The target, a PIN domain-containing protein: MTYKTVFVDSDIILDMMLERDPFNKFSKMLFQEAKTKSFAIYTSALVFANLHYLIAKYFDRNIAKEQLRVLSKLITIISFDEEHVKLALSSEHVDFEDTVQYQIANKNNCDLIITRNTKHYKRFDIPVLTAEQFLRQL

The starting binder, an antibody Fv: VH: QVQLVQSGAEVKKPGASVKVSCKASGYTITDYIMHWVRQAPGQGLEWMGYIYLKINSIKYNEKFKGKATMTSDTSASTAYMELSSLRSDDTAVYYCARNADGKGSMGYWGQGTTVTVSS VL: DIVMTQSPSTLSASVGDRVTITCKASQSVIDFLAWYQQKPGKAPKLLISDASTLESGVPSRFSGSGSGTEFTLTISSLQPDDFATYFCQQMYDLPYTFGQGTKLEIK

Backbone model:
């Protein structure tokens, strides 16, 4: 199966940027393969705001911004609006943030969601893999 | 085990310069933020700046621009603070400090280096 | 520069007392605030990160609270080892300023 647009959640990005063992090696490989392969990595504008806060807690707010500037050149940031929020609020799924991420990925026609927590996305109608599972299919 | 060991006390005359070293062990110096903090005798703590080599980010407190220069020698796992054109009010204890694991706050401190500037 | 103001400047208390030290920021620092303990002749020791997160190895009698502009360090039952000067530091915006310190003296 060939995926061209893969949506990553904040954990996949944080594994790489904060070097979180044992997942960081797969996240690093994912971003390296995107440079040389015919697939693109997507994430939401919501993820970027969350990443700034989380990275700033690990380092500082200036370092977080500099790192996100570099990341923005490697990844496609997709917008979200009131529609995504309303769809997530009307969903039976209890995890609001996961549902918003799904709606953003779905509305922007992403082929795949990459996450550490595949169980969190099991009820949605988009393919879901871990970074390791995706890399093994290449 | 993370450890920061600083160079010994220095006595300098006004107009001289001094280079304080901070040898890091138990971690890779490029992967963490190294801060420098000073404390004048009987006074509080004053943040001087930081260096974070992984992305080549160096920030100074404006008060110390032109006075202080922070560098690192990654092969020696050592950070340096050089103070130029010393004055008597540069007399202080100078600390290096690394951010805590998974936090921005300063979790690991060197023992301090006393710099005394007197004529 | 964000000014950090501690109160009181000096605090006298007895072993077993509950003591409270306040730190006020001149503008919101959200929860980007750390507390340090410093004993004479020693480097500072980190007690609390992110306003309320107790650092590993720090006794549970220490706690932090607050957000925005007003923060509190509490020692629930003062011990002889707690004689020290306490500093808050904001880690929100450069330069990362410290409070002036609170000297805790045992009576």
């Amino acid at each position: 199966m060939t995926y061209k647009t893969v949506f990553v959640d904040s954990d996949i990005i944080l594994d790489m940027m904060l070097e979180r063992d044992p997942f960081n090696k797969f996240s690093k490989m994912l971003f390296q393969e995107a440079k040389t392969k015919s697939f693109a990595i997507y994430t939401s504008a919501l993820v970027f705001a969350n990443l700034h806060y989380l990275i700033a807690k690990y380092f500082d707010r200036n370092i977080a911004k500099e790192q996100l500037r570099v990341l923005s050149k490697l990844i496609t940031i997709i917008s979200f609006d009131e529609e995504h929020v309303k769809l997530a609020l009307s969903s039976e799924h209890v995890d609001f943030e996961d549902t918003v991420q799904y709606q953003i990925a779905n509305k922007n026609n992403c082929d795949l969601i990459i996450t550490r927590n595949t169980k969190h996305y099991k009820r949605f109608d988009i393919p879901v893999l871990t970074a390791e599972q995706f890399l093994r299919q290449l | 085990q993370v450890q920061l060991v600083q160079s010994g006390a220095e006595v300098k005359k006004p107009g001289a310069s001094v280079k304080v070293s901070c040898k890091a062990s138990g971690y890779t110096i490029t992967d963490y933020i190294m801060h420098w903090v000073r404390q004048a005798p009987g006074q509080g703590l004053e943040w001087m700046g930081y260096i974070y080599l992984k992305i080549n980010s160096i920030k100074y407190n404006e008060k110390f621009k032109g006075k202080a220069t922070m560098t690192s020698d990654t092969s020696a796992s050592t950070a340096y603070m050089e103070l130029s054109s010393l004055r008597s009010d540069d007399t202080a204890v100078y600390y290096c400090a690394r951010n805590a694991d998974g936090k921005g706050s300063m979790g690991y401190w060197g023992q301090g280096t006393t710099v005394t500037v007197s004529s | 520069d964000i000014v950090m103001t501690q109160s009181p400047s000096t605090l006298s208390a007895s072993v077993g007392d509950r003591v409270t030290i306040t730190c006020k920021a001149s503008q919101s620092v959200i929860d980007f605030l750390a507390w340090y303990q410093q004993k004479p002749g020693k480097a500072p020791k980190l007690l609390i990160s992110d306003a309320s997160t107790l650092e590993s190895g720090v006794p549970s009698r220490f706690s932090g609270s607050g957000s925005g502009t007003e923060f509190t360090l509490t020692i629930s039952s003062l011990q002889p080892d707690d004689f020290a000067t306490y500093f808050c530091q904001q880690m929100y915006d450069l330069p990362y300023t410290f409070g002036q310190g609170t000297k805790l003296e045992i009576k």

HC and LC denote the antibody's heavy and light chains, each numbered sequentially. The structures and outcomes described here are a model's predictions, plausible but never measured.

The site centred on two helical stretches of the target joined by a loop at Asp60. It offered nonpolar surface at Phe59 and Ile63, positive charges at Lys57 and Arg61, and negative charges at Glu19, Asp60 and Glu66. The starting binder served as the first lead.

## Variant 1: HC N99D

The predicted affinity of HC N99D was far lower than that of the current lead. HC Asn99 had only grazed target Tyr58 and Phe59, and the variant could not be placed reliably. Aspartate has nearly the same shape, so the cost may have come from putting a charge beside aromatic surface.

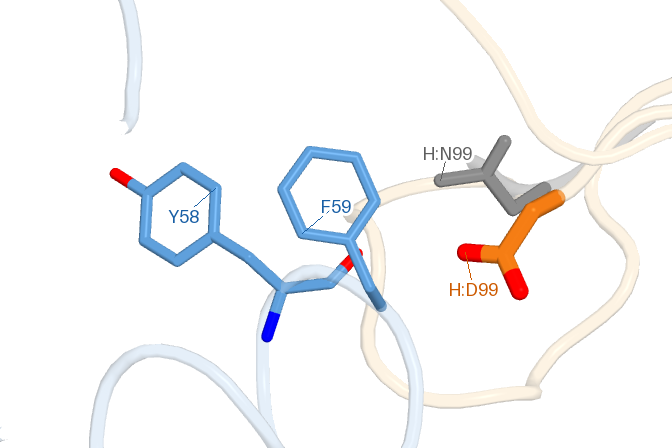
HC N99D laid onto the lead's pose, with the old side chain gray, the new one orange, and target Tyr58 and Phe59 blue. Each close-up shows one of several predicted models, with close polar atoms joined by dashes; the text counts only contacts that most of the models share.

## Variant 2: LC Y92D

For LC Y92D, the predicted outcome was a large loss of affinity. LC Tyr92 had rested against target Arg61 and shared a backbone hydrogen bond with it. No dependable complex emerged with aspartate, suggesting that an opposite charge could not replace the longer side chain's surface.

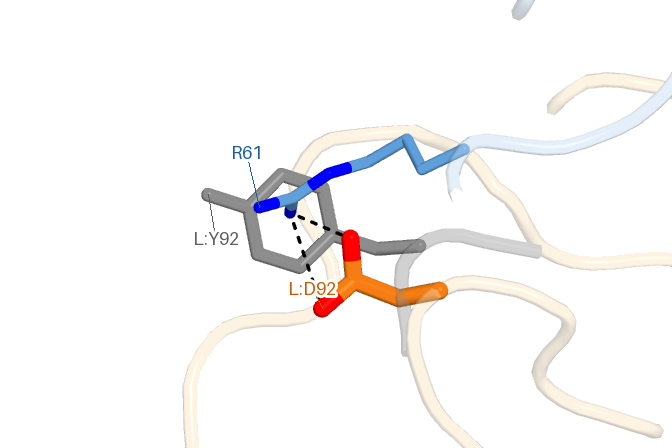
LC Y92D beside target Arg61.

## Variant 3: HC G102A and G104L

With HC G102A and G104L, the binder was predicted to perform about like the current lead, which was retained. HC Ala102 lay against target Tyr58, which glycine had only brushed. HC Leu104 kept the main-chain hydrogen bond to target Lys57 and added contact with Phe59 and Asp60. However, target Glu66 lost its hydrogen bond to HC Ser57 and its salt bridge to HC Lys59, perhaps cancelling the gains.

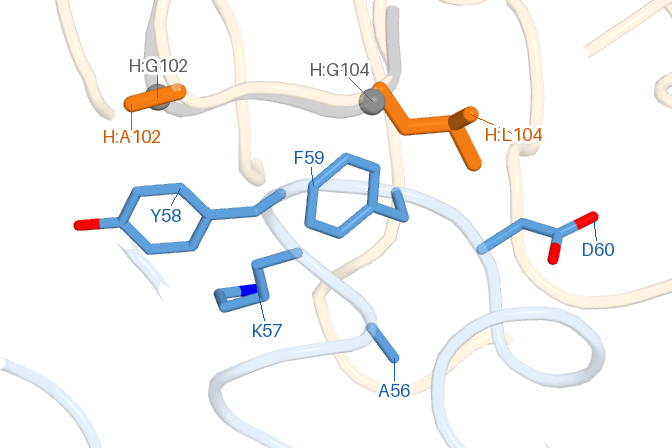
HC G104L and G102A with target Ala56, Lys57, Tyr58, Phe59 and Asp60.

## Variant 4: HC N99L

Modelled affinity was lower for HC N99L than for the current lead, and the binding geometry was uncertain. Asparagine's faint contacts with target Tyr58 and Phe59 did not explain the loss. Since charged and nonpolar replacements both fared worse, its amide may have helped shape the antibody loop.

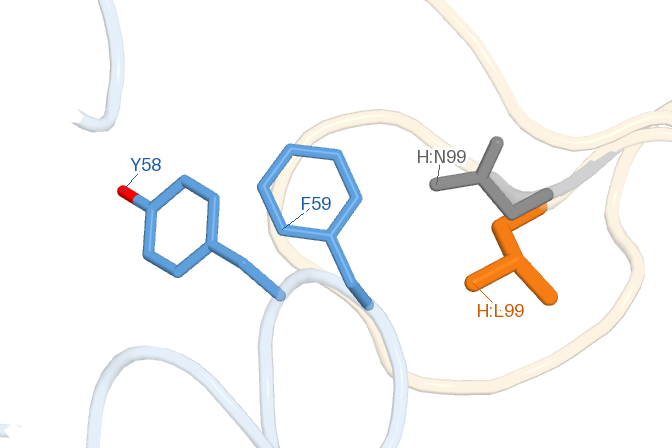
HC N99L laid onto the lead's pose, near target Tyr58 and Phe59.

## Variant 5: HC K59E and LC Y92N

The prediction for HC K59E with LC Y92N was a loss of affinity. The first substitution reversed a charge that had paired with target Glu66, and the second removed the ring lying against target Arg61. The complex was poorly defined, and either change could have been responsible.

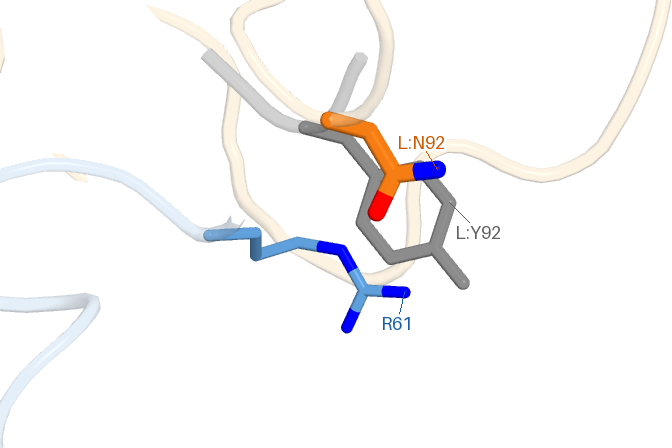
LC Y92N beside target Arg61.

## Variant 6: HC I55F

HC I55F was predicted to outperform the current lead and replaced it. Isoleucine had touched target Ile63, Glu66 and Gln67, whereas phenylalanine settled against Gln67. The bonds from HC Ser57 and Lys59 to target Glu66 disappeared, and LC Leu94 eased away from target Asn62. A broad ring may suit the flat amide of glutamine, but the contacts alone did not account for the gain.

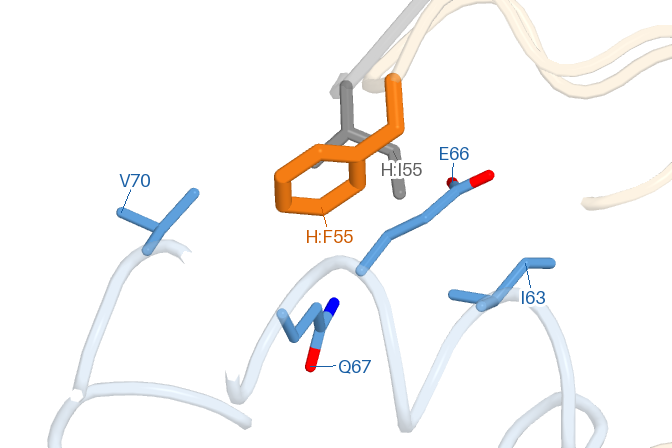
HC I55F with target Ile63, Glu66, Gln67 and Val70.

## Variant 7: HC Y50S and LC Y96D

Computed affinity for HC Y50S with LC Y96D fell far below that of the current lead, now carrying HC Phe55. Both tyrosines had pressed against target Asp60 and hydrogen-bonded to it, and HC Tyr50 had also met target Ile63. The variant found no clear orientation, probably because it dismantled this arrangement and brought a carboxylate toward another carboxylate.

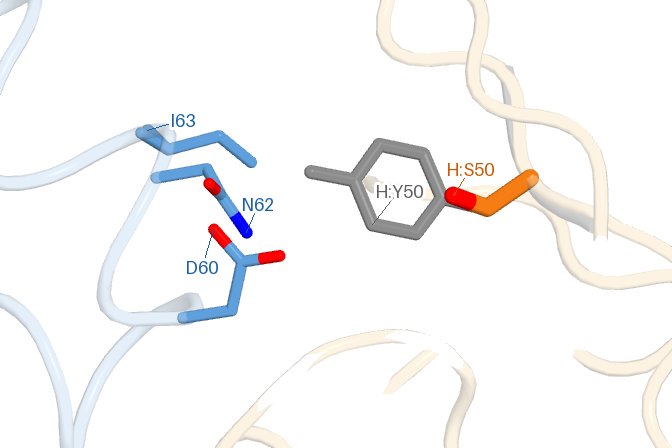
HC Y50S laid onto the lead's pose, near target Asp60, Asn62 and Ile63.

## Variant 8: HC F55Y and LC Y96T

HC F55Y with LC Y96T brought a large predicted loss of affinity. The ring beside target Gln67 gained a hydroxyl, while threonine was probably too short to reach target Asp60 as LC Tyr96 had. The two effects could not be separated, and the modelled complex was unreliable.

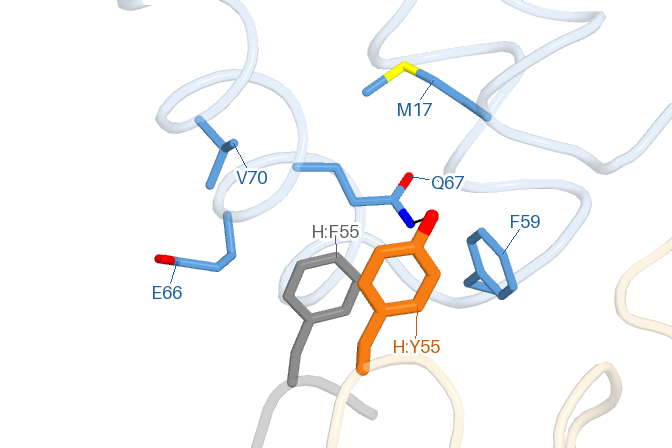
HC F55Y with target Met17, Phe59, Glu66, Gln67 and Val70.

## Variant 9: HC G104F and LC F32Q

The binder carrying HC G104F and LC F32Q was expected to underperform the current lead by a wide margin. LC Phe32 had spread across target Tyr53, Ala56, Lys57 and Arg61, and HC Gly104 had bonded to the Lys57 backbone. The new contacts were indeterminate. Glutamine may have covered that surface poorly, or a rigid ring at HC 104 may have crowded a space that accepted leucine.

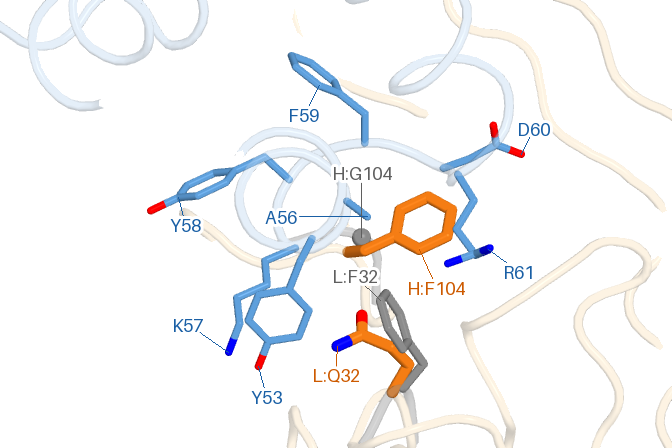
HC G104F and LC F32Q with target Tyr53 and Ala56 through Arg61.

## Variant 10: LC D31K and Y96H

Compared with the current lead, LC D31K with Y96H had much lower predicted affinity. LC Asp31 had formed a salt bridge with target Lys57, which lysine would be expected to repel. Histidine, shorter than tyrosine, may also have missed target Asp60. No stable placement was available to check either explanation.

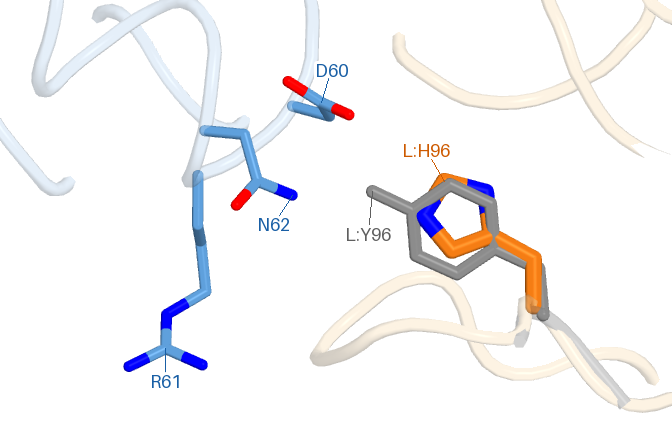
LC Y96H laid onto the lead's pose, near target Asp60, Arg61 and Asn62.

## Variant 11: HC I33M and LC Y92K

For HC I33M with LC Y92K, essentially no change in affinity was predicted, and neither was carried forward. Methionine kept contact with target Phe59 but exchanged Ile63 for Asp60, while HC Phe55 also reached Phe59. LC Lys92 preserved the packing and backbone hydrogen bond with target Arg61 despite their like charges. Set beside the aspartate and asparagine variants, this suggested that length mattered more than charge at LC 92.

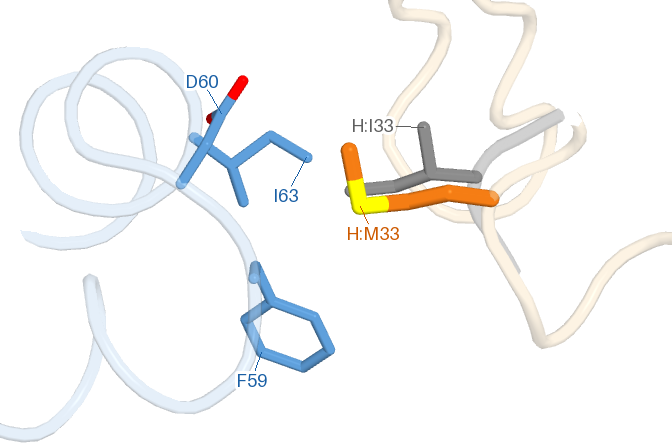
HC I33M with target Phe59, Asp60 and Ile63.

## Variant 12: LC D31E and L94S

With LC D31E and L94S, the binder fell far short of the current lead in the model, and its position became doubtful. Glutamate kept the charge, but its extra methylene may have upset the bonds aspartate had made to target Tyr53 and Lys57. LC Leu94 had only skimmed target Asn62, although its replacement could also have contributed.

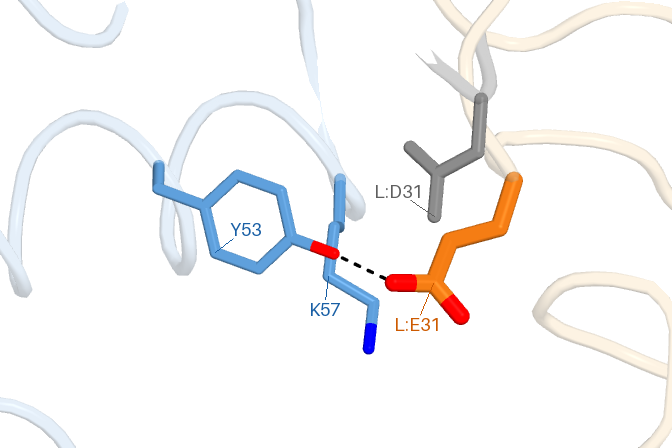
LC D31E with target Tyr53 and Lys57.

## Variant 13: HC G102Y and LC F32D

Expected affinity for HC G102Y with LC F32D was far lower than the current lead's. Tyrosine added bulk where glycine had lightly met target Lys57 and Tyr58, and aspartate removed the ring that had lain along target Lys57 and Arg61. No convincing complex resulted. Both variants lacking LC Phe32 also lost a loop glycine, so the ring's importance remained an inference.

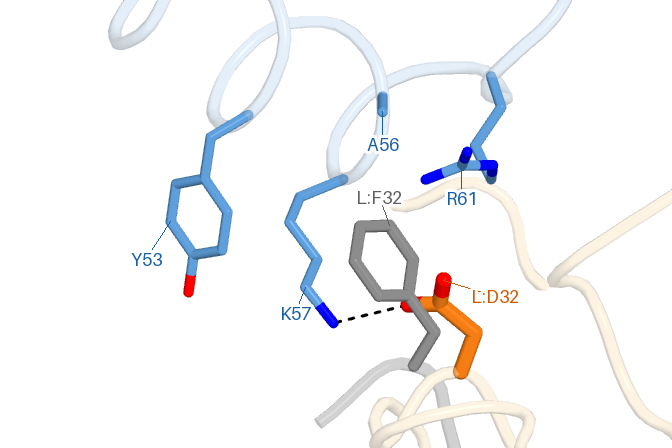
LC F32D with target Tyr53, Ala56, Lys57 and Arg61.

## Variant 14: HC N99W and LC Y96V

The computed outcome of HC N99W with LC Y96V was a large loss of affinity, with the binding mode unresolved. Tryptophan may have been too bulky where asparagine had just reached target Tyr58, and valine had no hydroxyl to offer target Asp60.

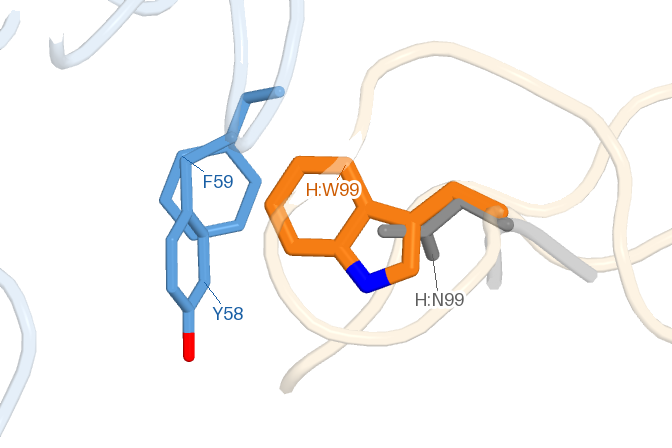
HC N99W laid onto the lead's pose, near target Tyr58 and Phe59.

## Variant 15: HC I33W

HC I33W was predicted to underperform the current lead. Like methionine, tryptophan kept target Phe59 and traded Ile63 for Asp60, and HC Phe55 again reached Phe59. This time, however, HC Tyr50 lost target Ile63, and HC Gly104 lost its main-chain bond to target Lys57. The rigid indole seemingly displaced neighbours that a flexible chain had left in place.

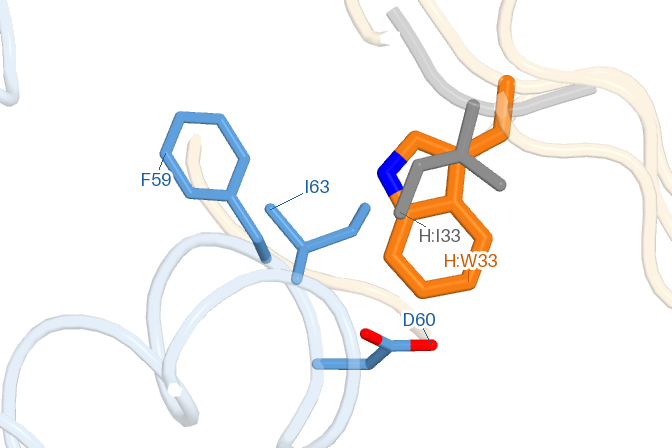
HC I33W with target Phe59, Asp60 and Ile63.

## Variant 16: LC D31K

LC D31K alone had far lower modelled affinity than the current lead and could not be positioned with confidence. Aspartate had hydrogen-bonded to target Tyr53 and held Lys57 through a salt bridge and a backbone hydrogen bond. The reversal was thus damaging even with LC Tyr96 intact, probably through repulsion between the lysines.

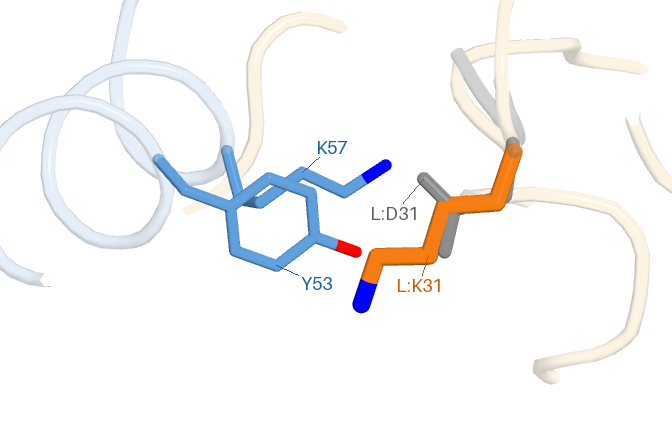
LC D31K laid onto the lead's pose, near target Tyr53 and Lys57.

## Variant 17: HC Y52F and LC I30R

For HC Y52F with LC I30R, the prediction was a gain of affinity, and both were kept. HC Phe52 covered target Phe59 and Ile63 as tyrosine had. LC Ile30 had made no steady contact, whereas arginine lay near the like-charged target Arg61.

Elsewhere, HC Lys59 regained its salt bridge to target Glu66, HC Lys54 closed against target Glu19, and HC Phe55 reached target Phe59. LC Asp31 and Phe32 lost target Tyr53, and Asp31 also lost its backbone bond with target Lys57. A shift toward HC contacts may explain the gain, but neither substitution was tested alone.

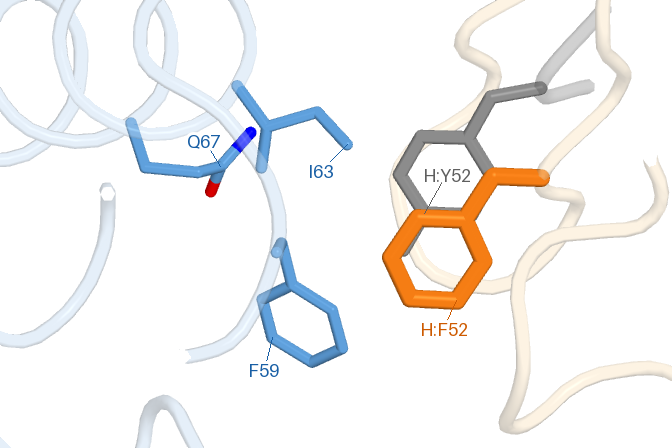
HC Y52F with target Phe59, Ile63 and Gln67.

## The resulting interface

The best design was variant 17, carrying HC I55F, HC Y52F and LC I30R. Its predicted binding was far better than the starting binder's, and its interface was modelled with moderate confidence.

Its sequence: VH: QVQLVQSGAEVKKPGASVKVSCKASGYTITDYIMHWVRQAPGQGLEWMGYIFLKFNSIKYNEKFKGKATMTSDTSASTAYMELSSLRSDDTAVYYCARNADGKGSMGYWGQGTTVTVSS VL: DIVMTQSPSTLSASVGDRVTITCKASQSVRDFLAWYQQKPGKAPKLLISDASTLESGVPSRFSGSGSGTEFTLTISSLQPDDFATYFCQQMYDLPYTFGQGTKLEIK

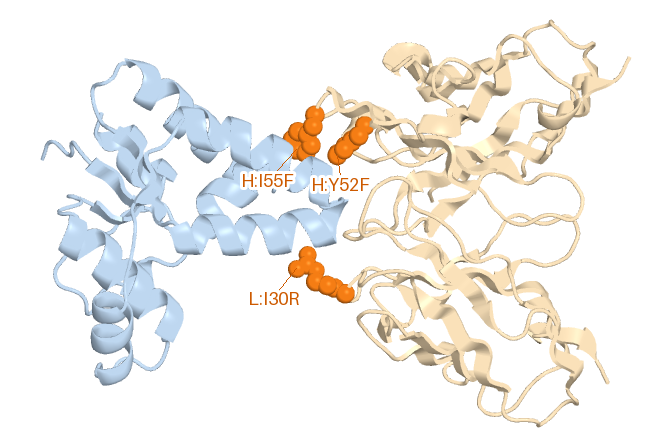
The final complex, with the target pale blue, the binder pale orange and the side chains differing from the start as orange spheres.

The predictions favored nonpolar cover for target Phe59 and Ile63, supplied by isoleucine at HC 33 and phenylalanines at HC 52 and 55. They favored tyrosines at HC 50 and LC 96 to hydrogen-bond with target Asp60, and phenylalanine at LC 32 along target Lys57 and Arg61, although these three were changed only in double substitutions. Target Arg61 was also suited by a long side chain at LC 92.

Around this core, the preferred design paired LC Asp31 and Asp50 with target Lys57, LC Asp93 with target Arg61, HC Lys54 with target Glu19, and HC Lys59 with target Glu66. It also kept the main-chain bond from HC 104 to target Lys57. The predictions argued against a positive charge at LC 31, a short polar residue at LC 92, tryptophan at HC 33, and replacing HC Asn99, however slight its contact appeared.